# Editing a nanobody against a glutamate-ammonia ligase adenylyltransferase domain protein

The target was a glutamate-ammonia ligase adenylyltransferase repeated domain-containing protein from unclassified Nitrospirota.

Target sequence: MTRRAGPYAARRRDSAPLLLASGLSAESVAELLAPFGFEDIKRADDNIQAMAGEPRSRERLAKILDELLAAVARSADPDLALNYWERFLQAGVNRIQLFDYLIMAPRILHLLCAIFGNSPAMAQTLIRDPVLIYWLAEERVLTRRQSRLELEREVRAALANVAAVELKLEALRRFRRRAMLRLGVRDLLRLADVPETTAALSDLACNGGTARRCTGMGRGDWSRPASPSWQWGSSAAAS

Starting nanobody, numbered sequentially rather than by an antibody scheme: QVQLQESGGGLVQPGGSLRLSCAASGTSFSIRSMGWYRQAPGKERELVASIFSVGLPLYAESVEGRFTISRDNVKNTLYLQMNSLKPEDTAMYYCRDYYTDSWGQGTQVTVSS

Computed backbone of the complex, before any changes:
């Protein structure tokens, strides 16, 4: 095949040998990973190998590995971001299907890299419930502002089949993590402004907790400044 | 708000088949993203299969090739066809709507060993 026009094509790194070649020396691995800024090359390679898994998923990961590593390298801590990638894939449903999806939808690959590179809290939420990446990928989830009434309906639905108090509390915690993930991603992608984010946080405090004052008049007993709920109460009162 | 009701569970021998149904109803049914989960006694609820508005259906590795998720938009019903059932498939099966994060009450599947 003829070369592309200009020298830039010869300068591109191809990370696929990390997954597809056999018998790479430690020096070859280090050379392949050098552009990406990992502090611990051995651990980075170990994570990449663990992410790849079986041969069929390995072949698929190889197709997106350059793009994944380049995006990870843009984070403040590439080693941590790659650790979150490995943990997410260990918690995920099916690697072959996920990698096929990421091959078809590069914007979702970049969204995952942005999450893992910028927010431990969002990363941990995805690791707990990996299917949520597919939910986040739906256009209406990220582009639509959620009203207070809609949030109230979702809380009721989340509790509908849960009788025990401790199970209701766990359902509320899952709901709050999911809602915070959506808000965090919207903020990360600059789809929400400060007033929207503040209002949504106040709505979550009211609907994700047991704050009676959120739906009534602003005059209430919990307005005392010395309470641990002072931070949440102030947010709820503002709504 | 979506209301979800599962059915079709039961007792079956290893190697057998069952088809689960999840009837969805509500004032704003345009649901395109749903899934099946299961929970065995003493275990956490785990994903079995999902179908989203775009892309291919998704399956847990433990059920891929044996289970098929599908949807009938006219009947507003989600299905899970379960073939080659194994004792480890014994669990309560739940339907989930991802848009509203709504869950059904579940239907029991028991595969006798």
């Amino acid at each position: 095949m003829t070369r592309r026009a200009g020298p830039y094509a010869a300068r591109r790194r191809d990370s696929a040998p990390l997954l597809l070649a056999s018998g790479l020396s430690a020096e070859s691995v280090a050379e392949l990973l050098a552009p990406f800024g990992f502090e611990d090359i051995k651990r980075a390679d170990d994570n990449i190998q663990a992410m790849a898994g079986e041969p069929r998923s390995r072949e698929r990961l190889a197709k997106i590995l350059d793009e994944l590593l380049a995006a990870v390298a843009r984070s403040a801590d590439p080693d941590l971001a790659l650790n979150y990638w490995e943990r997410f894939l260990q918690a995920g449903v099916n690697r072959i299907q996920l990698f096929d999806y990421l091959i078809m939808a590069p914007r979702i690959l970049h969204l995952l890299c942005a999450i893992f590179g910028n927010s431990p809290a969002m990363a941990q939420t995805l690791i707990r419930d990996p299917v949520l990446i597919y939910w986040l990928a739906e256009e209406r989830v990220l582009t639509r502002r959620q009203s207070r009434l809609e949030l109230e309906r979702e809380v009721r639905a989340a509790l509908a089949n849960v009788a025990a108090v401790e199970l209701k509390l766990e359902a509320l915690r899952r709901f709050r993590r999911r809602a915070m993930l959506r808000l965090g991603v919207r903020d990360l992608l600059r789809l929400a402004d400060v007033p929207e984010t503040t209002a949504a946080l106040s709505d979550l405090a009211c609907n994700g907790g047991t704050a009676r004052r959120c739906t009534g008049m602003g005059r209430g007993d919990w307005s005392r400044p010395a309470s641990p709920s002072w931070q949440w109460g102030s947010s709820a009162a503002a709504s | 708000q979506v209301q979800l009701q599962e059915s079709g569970g039961g007792l079956v021998q290893p190697g057998g088949s069952l088809r689960l149904s999840c009837a969805a109803s509500g004032t704003s049914f345009s649901i395109r993203s749903m899934g099946w989960y299961r929970q065995a006694p003493g275990k956490e609820r785990e994903l079995v299969a999902s179908i989203f508005s775009v892309g291919l259906p998704l399956y847990a590795e433990s059920v891929e090739g044996r289970f098929t998720i599908s949807r009938d938009n006219v009947k507003n019903t989600l299905y899970l066809q379960m073939n080659s059932l194994k004792p480890e498939d014994t669990a309560m099966y739940y339907c989930r709507d991802y848009y509203t994060d709504s869950w059904g009450q579940g239907t029991q599947v028991t595969v006798s060993s």

Every structure and binding outcome here came from prediction, and none was measured.

## Round 1: D101N

The first edit turned the binder's Asp101, in CDR3, into its neutral amide counterpart. The starting design, which served as the current lead, could not be placed reliably on the target, so its contacts were unknown. As a variant of that design, D101N was predicted to be a weaker binder. It had no dependable pose either, leaving the drop unexplained, and it was discarded.

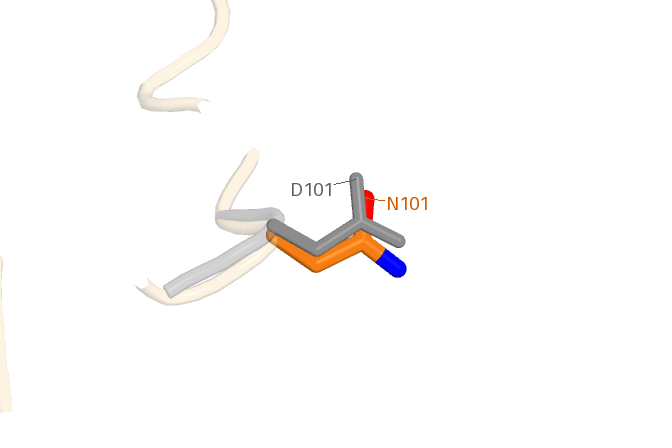
D101N with the old binder laid onto the new pose, the old side chain in gray and the new in orange, and no target residue (otherwise blue) close enough to draw. Each close-up shows one of several predicted models, with close polar atoms joined by dashes; the text counts only contacts that most of the models share.

## Round 2: F52H

The binder's Phe52, in CDR2 and with no known partners, became histidine. Binding was predicted to be looser than the current lead's, so phenylalanine stayed. No trustworthy contacts emerged, although a smaller, more polar ring may have been a poor substitute for a hydrophobic one.

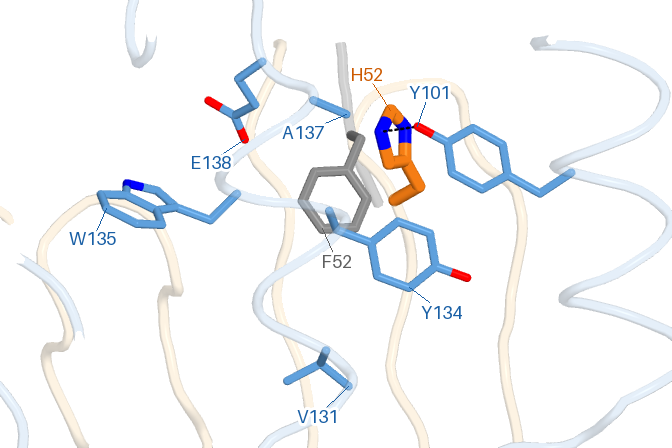
F52H with target residues including Val131, Tyr134, Trp135 and Glu138.

## Round 3: D101Y

This edit put a bulky aromatic in place of the binder's Asp101, whose contacts were still undefined. The modelling suggested that D101Y left the nanobody less able to bind, and it was dropped. The pose remained uncertain, but both replacements so far had removed a negative charge, hinting that the charge mattered.

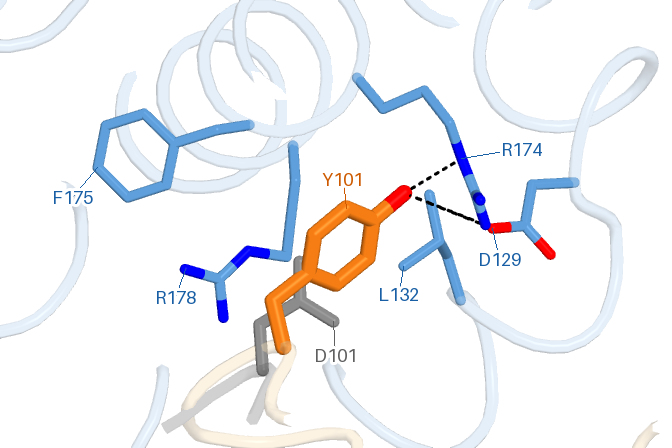
D101Y with the target's Asp129, Leu132, Arg174, Phe175 and Arg178.

## Round 4: S102E

The binder's Ser102, a CDR3 residue with no assignable contacts, became a longer, acidic glutamate. The variant was computed to be a weaker binder than the current lead and was not kept. It found no convincing placement, so contacts could not explain the result.

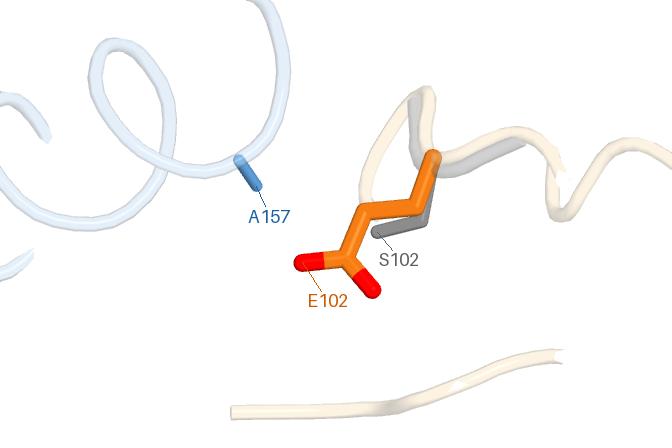
S102E with the target's Ala157.

## Round 5: F52S

The binder's Phe52, still without established partners, was cut down to serine. The prediction was for looser binding than the current lead, which stayed in place. The complex was again unresolved, but taken with the histidine result, this suggested a preference for a large nonpolar side chain.

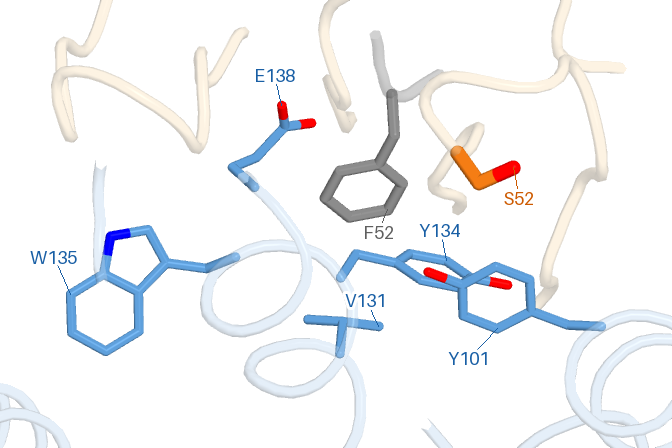
F52S with the target's Tyr101, Val131, Tyr134, Trp135 and Glu138.

## Round 6: R96N

Asparagine replaced the binder's Arg96, at the base of CDR3, where contacts were unknown. R96N was expected to leave the nanobody less able to bind and was set aside. Losing arginine's reach or positive charge may have been responsible, though there was no reliable pose to check that against.

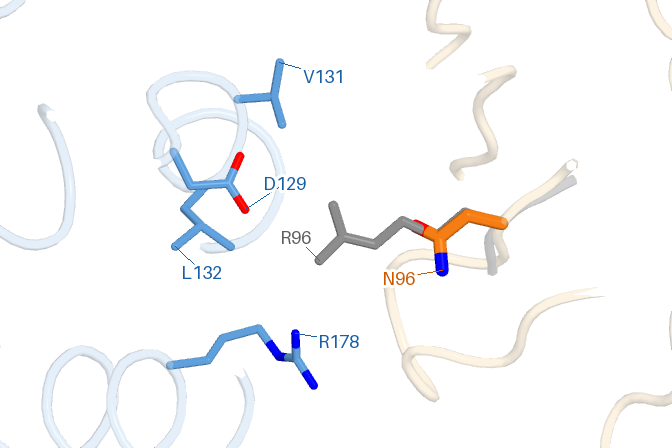
R96N with the target's Asp129, Val131, Leu132 and Arg178.

## Round 7: D101E

The binder's Asp101, its partners still undetermined, was lengthened by a methylene with its charge intact. D101E was predicted to be a weaker binder than the current lead, so aspartate remained. The variant's placement was unclear, but charge alone was apparently not enough, and side-chain length probably mattered too.

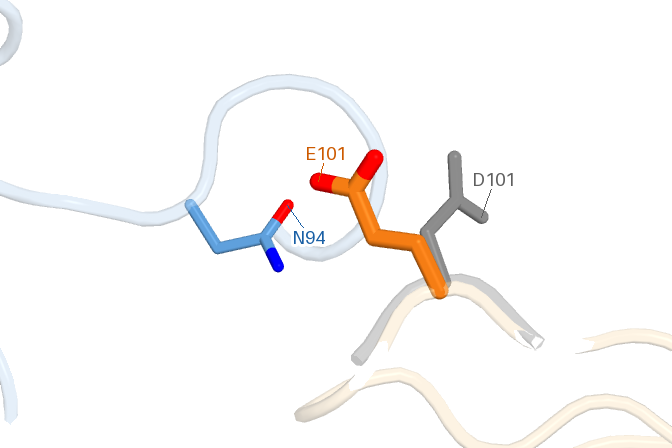
D101E with the target's Asn94, the old binder laid onto the new pose.

## Round 8: Y59H

The binder's Tyr59, in CDR2 and without defined contacts, became the smaller histidine. Modelled binding came out looser than the current lead's, and the edit was dropped. Neither version docked convincingly, so no structural reason could be given.

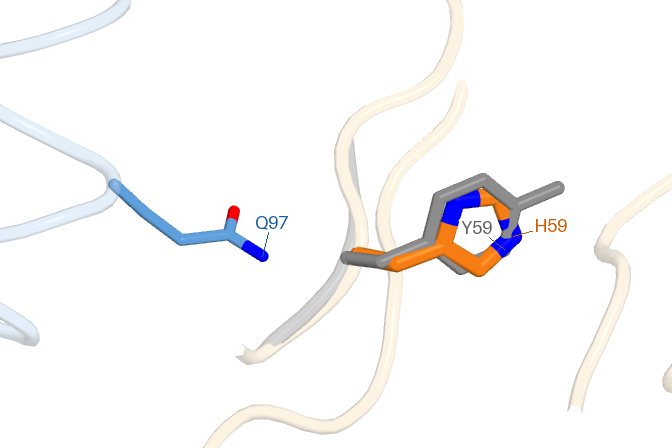
Y59H with the target's Gln97, the old binder laid onto the new pose.

## Round 9: P57I

The binder's Pro57, another CDR2 residue without defined contacts, became isoleucine. P57I was predicted to leave the nanobody far better able to bind, and it became the current lead.

The binder now had a credible pose, yet its Ile57 only grazed the target's Gln97, which seemed too little to explain so large a gain. Proline restricts the backbone and lacks an amide hydrogen, so removing it may have let this stretch of CDR2 adopt a shape that suited the target.

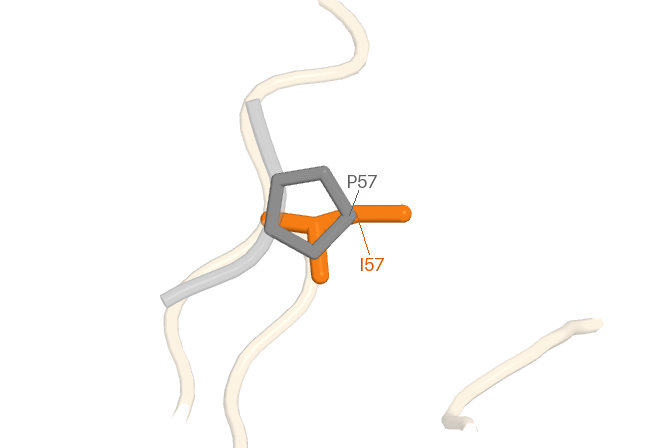
P57I, with no target residue close enough to draw.

## Round 10: F29S

With P57I in place, serine replaced the binder's Phe29, a CDR1 residue that made no persistent contact with the target. The variant was predicted to be about as effective a binder as the current lead and was not adopted.

Ser29 did not engage the target either, which probably explained the tolerance for so different a side chain. Elsewhere, a backbone hydrogen bond between the binder's Trp103 and the target's Asn161 disappeared at no evident cost.

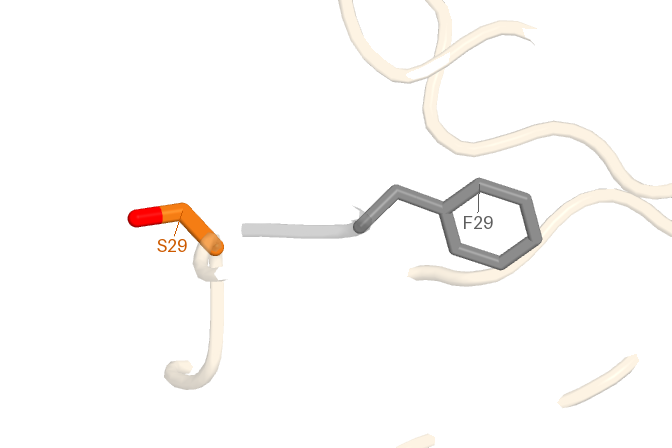
F29S with the old binder laid onto the new pose and no target residue near enough to draw.

## Round 11: Y59H

Y59H came up again, now on the Ile57 background, where the binder's Tyr59 made backbone hydrogen bonds with the target's Asn94 and Gln97. Computed binding was on par with the current lead, which kept its tyrosine.

His59 made the same bonds, plausibly because main-chain interactions depend little on the side chain. The hydrogen bond from the binder's Glu64 to the target's Gln97 was lost, as was the one from the binder's Trp103 to the target's Asn161. The contrast with round 8 suggested that this edit's effect depended on its background.

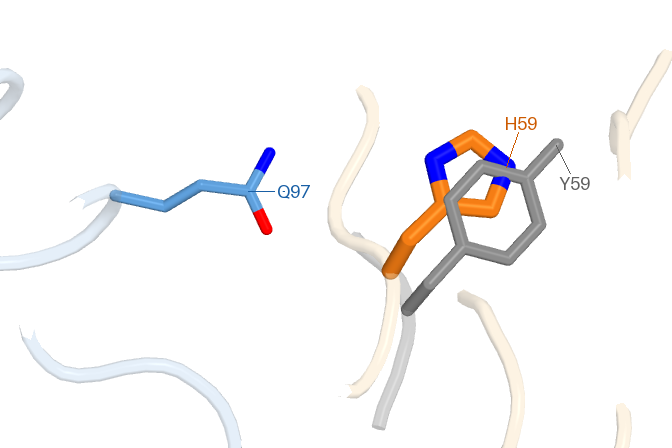
Y59H with the target's Gln97.

## Round 12: Y99R

Arginine replaced the binder's Tyr99 in CDR3, which had a hydrogen bond to the target's Arg144 and a backbone hydrogen bond to its Arg178. Y99R was expected to leave the nanobody better able to bind, and it joined P57I in the current lead.

Arg99 kept the backbone bond to Arg178 and lost the bond to Arg144. Those contacts did not explain the gain, since no salt bridge appeared and a positive charge near target arginines would ordinarily look unfavorable. They did suggest that the Arg144 bond was dispensable.

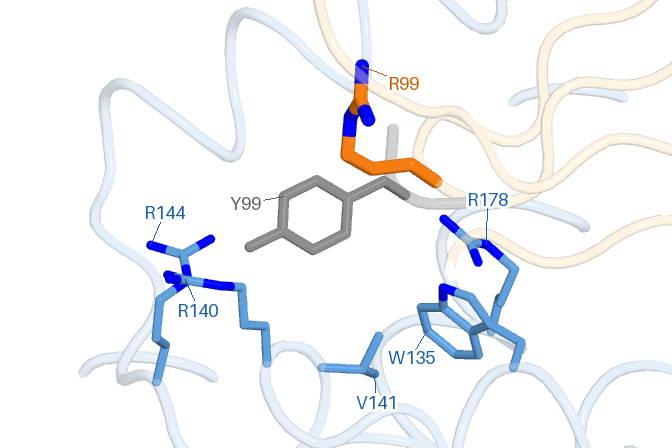
Y99R with the target's Trp135, Arg140, Val141, Arg144 and Arg178.

## Round 13: D101Y

Tyrosine was tried again at the binder's Asp101, which now rested against Arg178 on a target helix. As a variant of the current lead, D101Y was predicted to be a far weaker binder and was rejected.

The nanobody no longer had a reliable pose. A short acidic side chain probably suited the space beside the positively charged Arg178, although no salt bridge was modelled. That reading fitted all the replacements: asparagine lost the charge, glutamate added length, and tyrosine changed both.

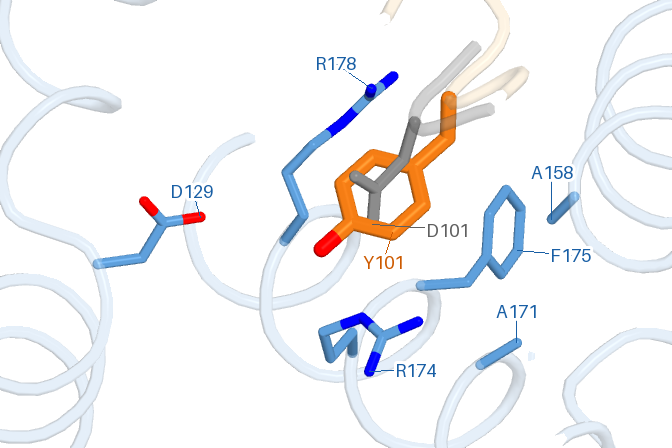
D101Y with target residues including Asp129, Arg174, Phe175 and Arg178.

## Round 14: F52R

The binder's Phe52, which lay against the target's Tyr134, Trp135 and Glu138, became arginine. Predicted binding was far looser than the current lead's, and phenylalanine was retained.

The variant could not be placed with any certainty. Arginine might in principle have paired with Glu138, but the aromatic part of this patch apparently mattered more. As with histidine and serine, the likely problem was the loss of a large hydrophobic ring.

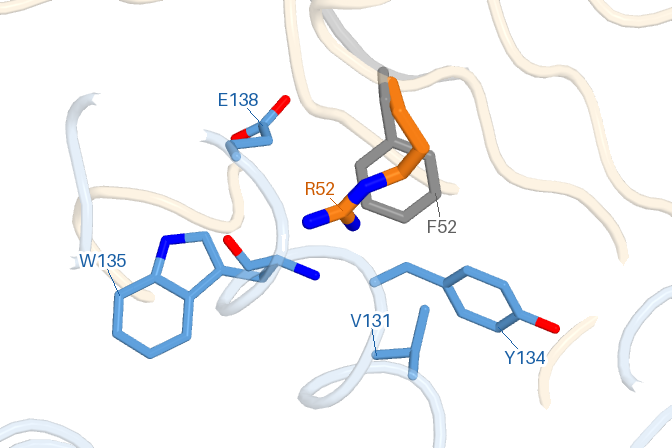
F52R laid onto the earlier design's pose, with the target's Val131, Tyr134, Trp135 and Glu138.

## Round 15: S50V

Valine replaced the binder's Ser50, a CDR2 residue in light contact with the target's Val131. The modelling indicated that S50V left the nanobody far less able to bind, so serine stayed.

No well-defined complex remained. Although valine looked like a chemical match for Val131, its branched side chain may have crowded the interface, or the serine hydroxyl may have supported the binder's local shape.

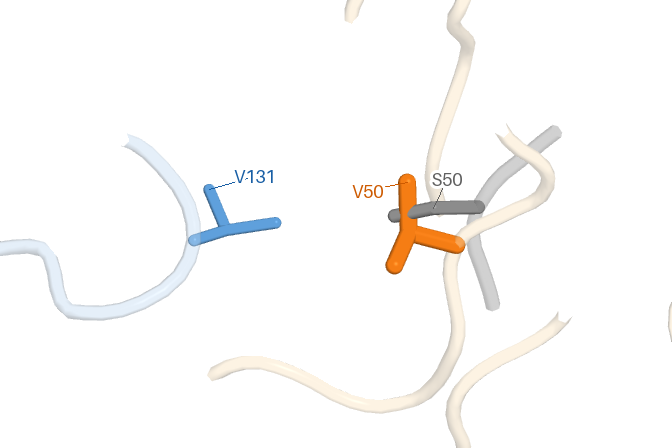
S50V with the target's Val131.

## Round 16: V54N

Asparagine replaced the binder's Val54, a CDR2 residue that just brushed the target's Glu138. V54N was predicted to be a stronger binder than the current lead and was carried forward.

Asn54 made no lasting target contact. The binder's Tyr98 also lost its packing with the target's Trp135, and the binder's Trp103 and Gln105 lost their contacts with the target's Asn161. The contacts therefore did not account for the improvement. Asparagine may simply have suited an exposed turn better than a hydrophobic, branched residue did.

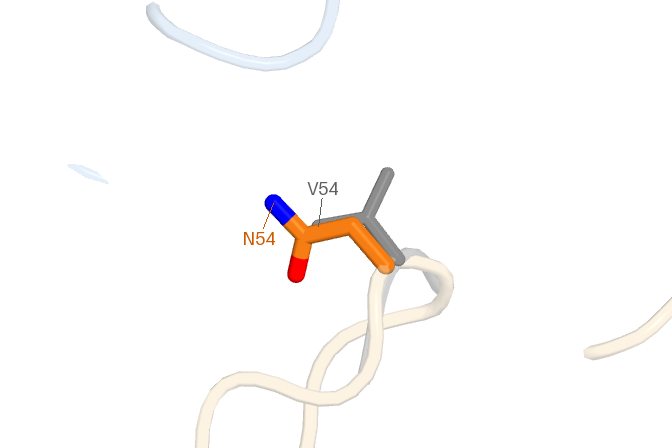
V54N, with no target residue close enough to draw.

## The final design and what the target favors

The best design combined V54N, P57I and Y99R. It was predicted to bind far better than the start, with a confidently modelled interface.

Final sequence: QVQLQESGGGLVQPGGSLRLSCAASGTSFSIRSMGWYRQAPGKERELVASIFSNGLILYAESVEGRFTISRDNVKNTLYLQMNSLKPEDTAMYYCRDYRTDSWGQGTQVTVSS

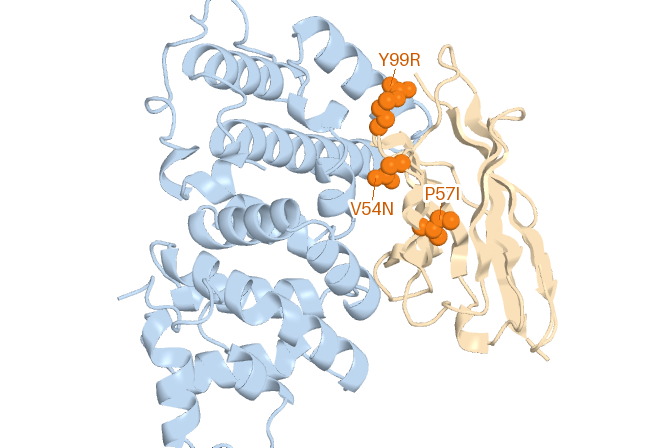
The whole final complex, with the target in pale blue, the binder in pale orange and the side chains that differ from the start as orange spheres.

The predictions favored hydrophobic and aromatic side chains over the target's helical Val131 and Tyr134. The binder's Leu47 and Tyr98 covered Val131, its Leu56 and Leu58 met Tyr134, and its Phe52 touched both.

Polar contacts flanked this patch. The target's Asn94 and Gln97 formed backbone hydrogen bonds with the binder's Tyr59 and further hydrogen bonds with the binder's Glu64, while the target's Glu138 bonded to the binder's Ser33. In CDR3, Arg96 formed a salt bridge with the target's Asp129, and Tyr98 and Arg99 made backbone hydrogen bonds with the target's Arg178, against which the binder's Asp101 rested. The binder's Arg45 and Arg96 sat near the target's Arg174 and Arg178 respectively, so some like-charge proximity was tolerated.

For a binder to this site, the predictions favored a nonpolar aromatic at position 52, a small serine at 50, arginine at 96 and a short acid at 101. They also preferred isoleucine over proline at 57, arginine over tyrosine at 99 and asparagine over valine at 54, though none of these added a substantial contact of its own. The changes they argued against most clearly were polar or charged residues at 52, valine at 50, and neutralizing or enlarging Asp101.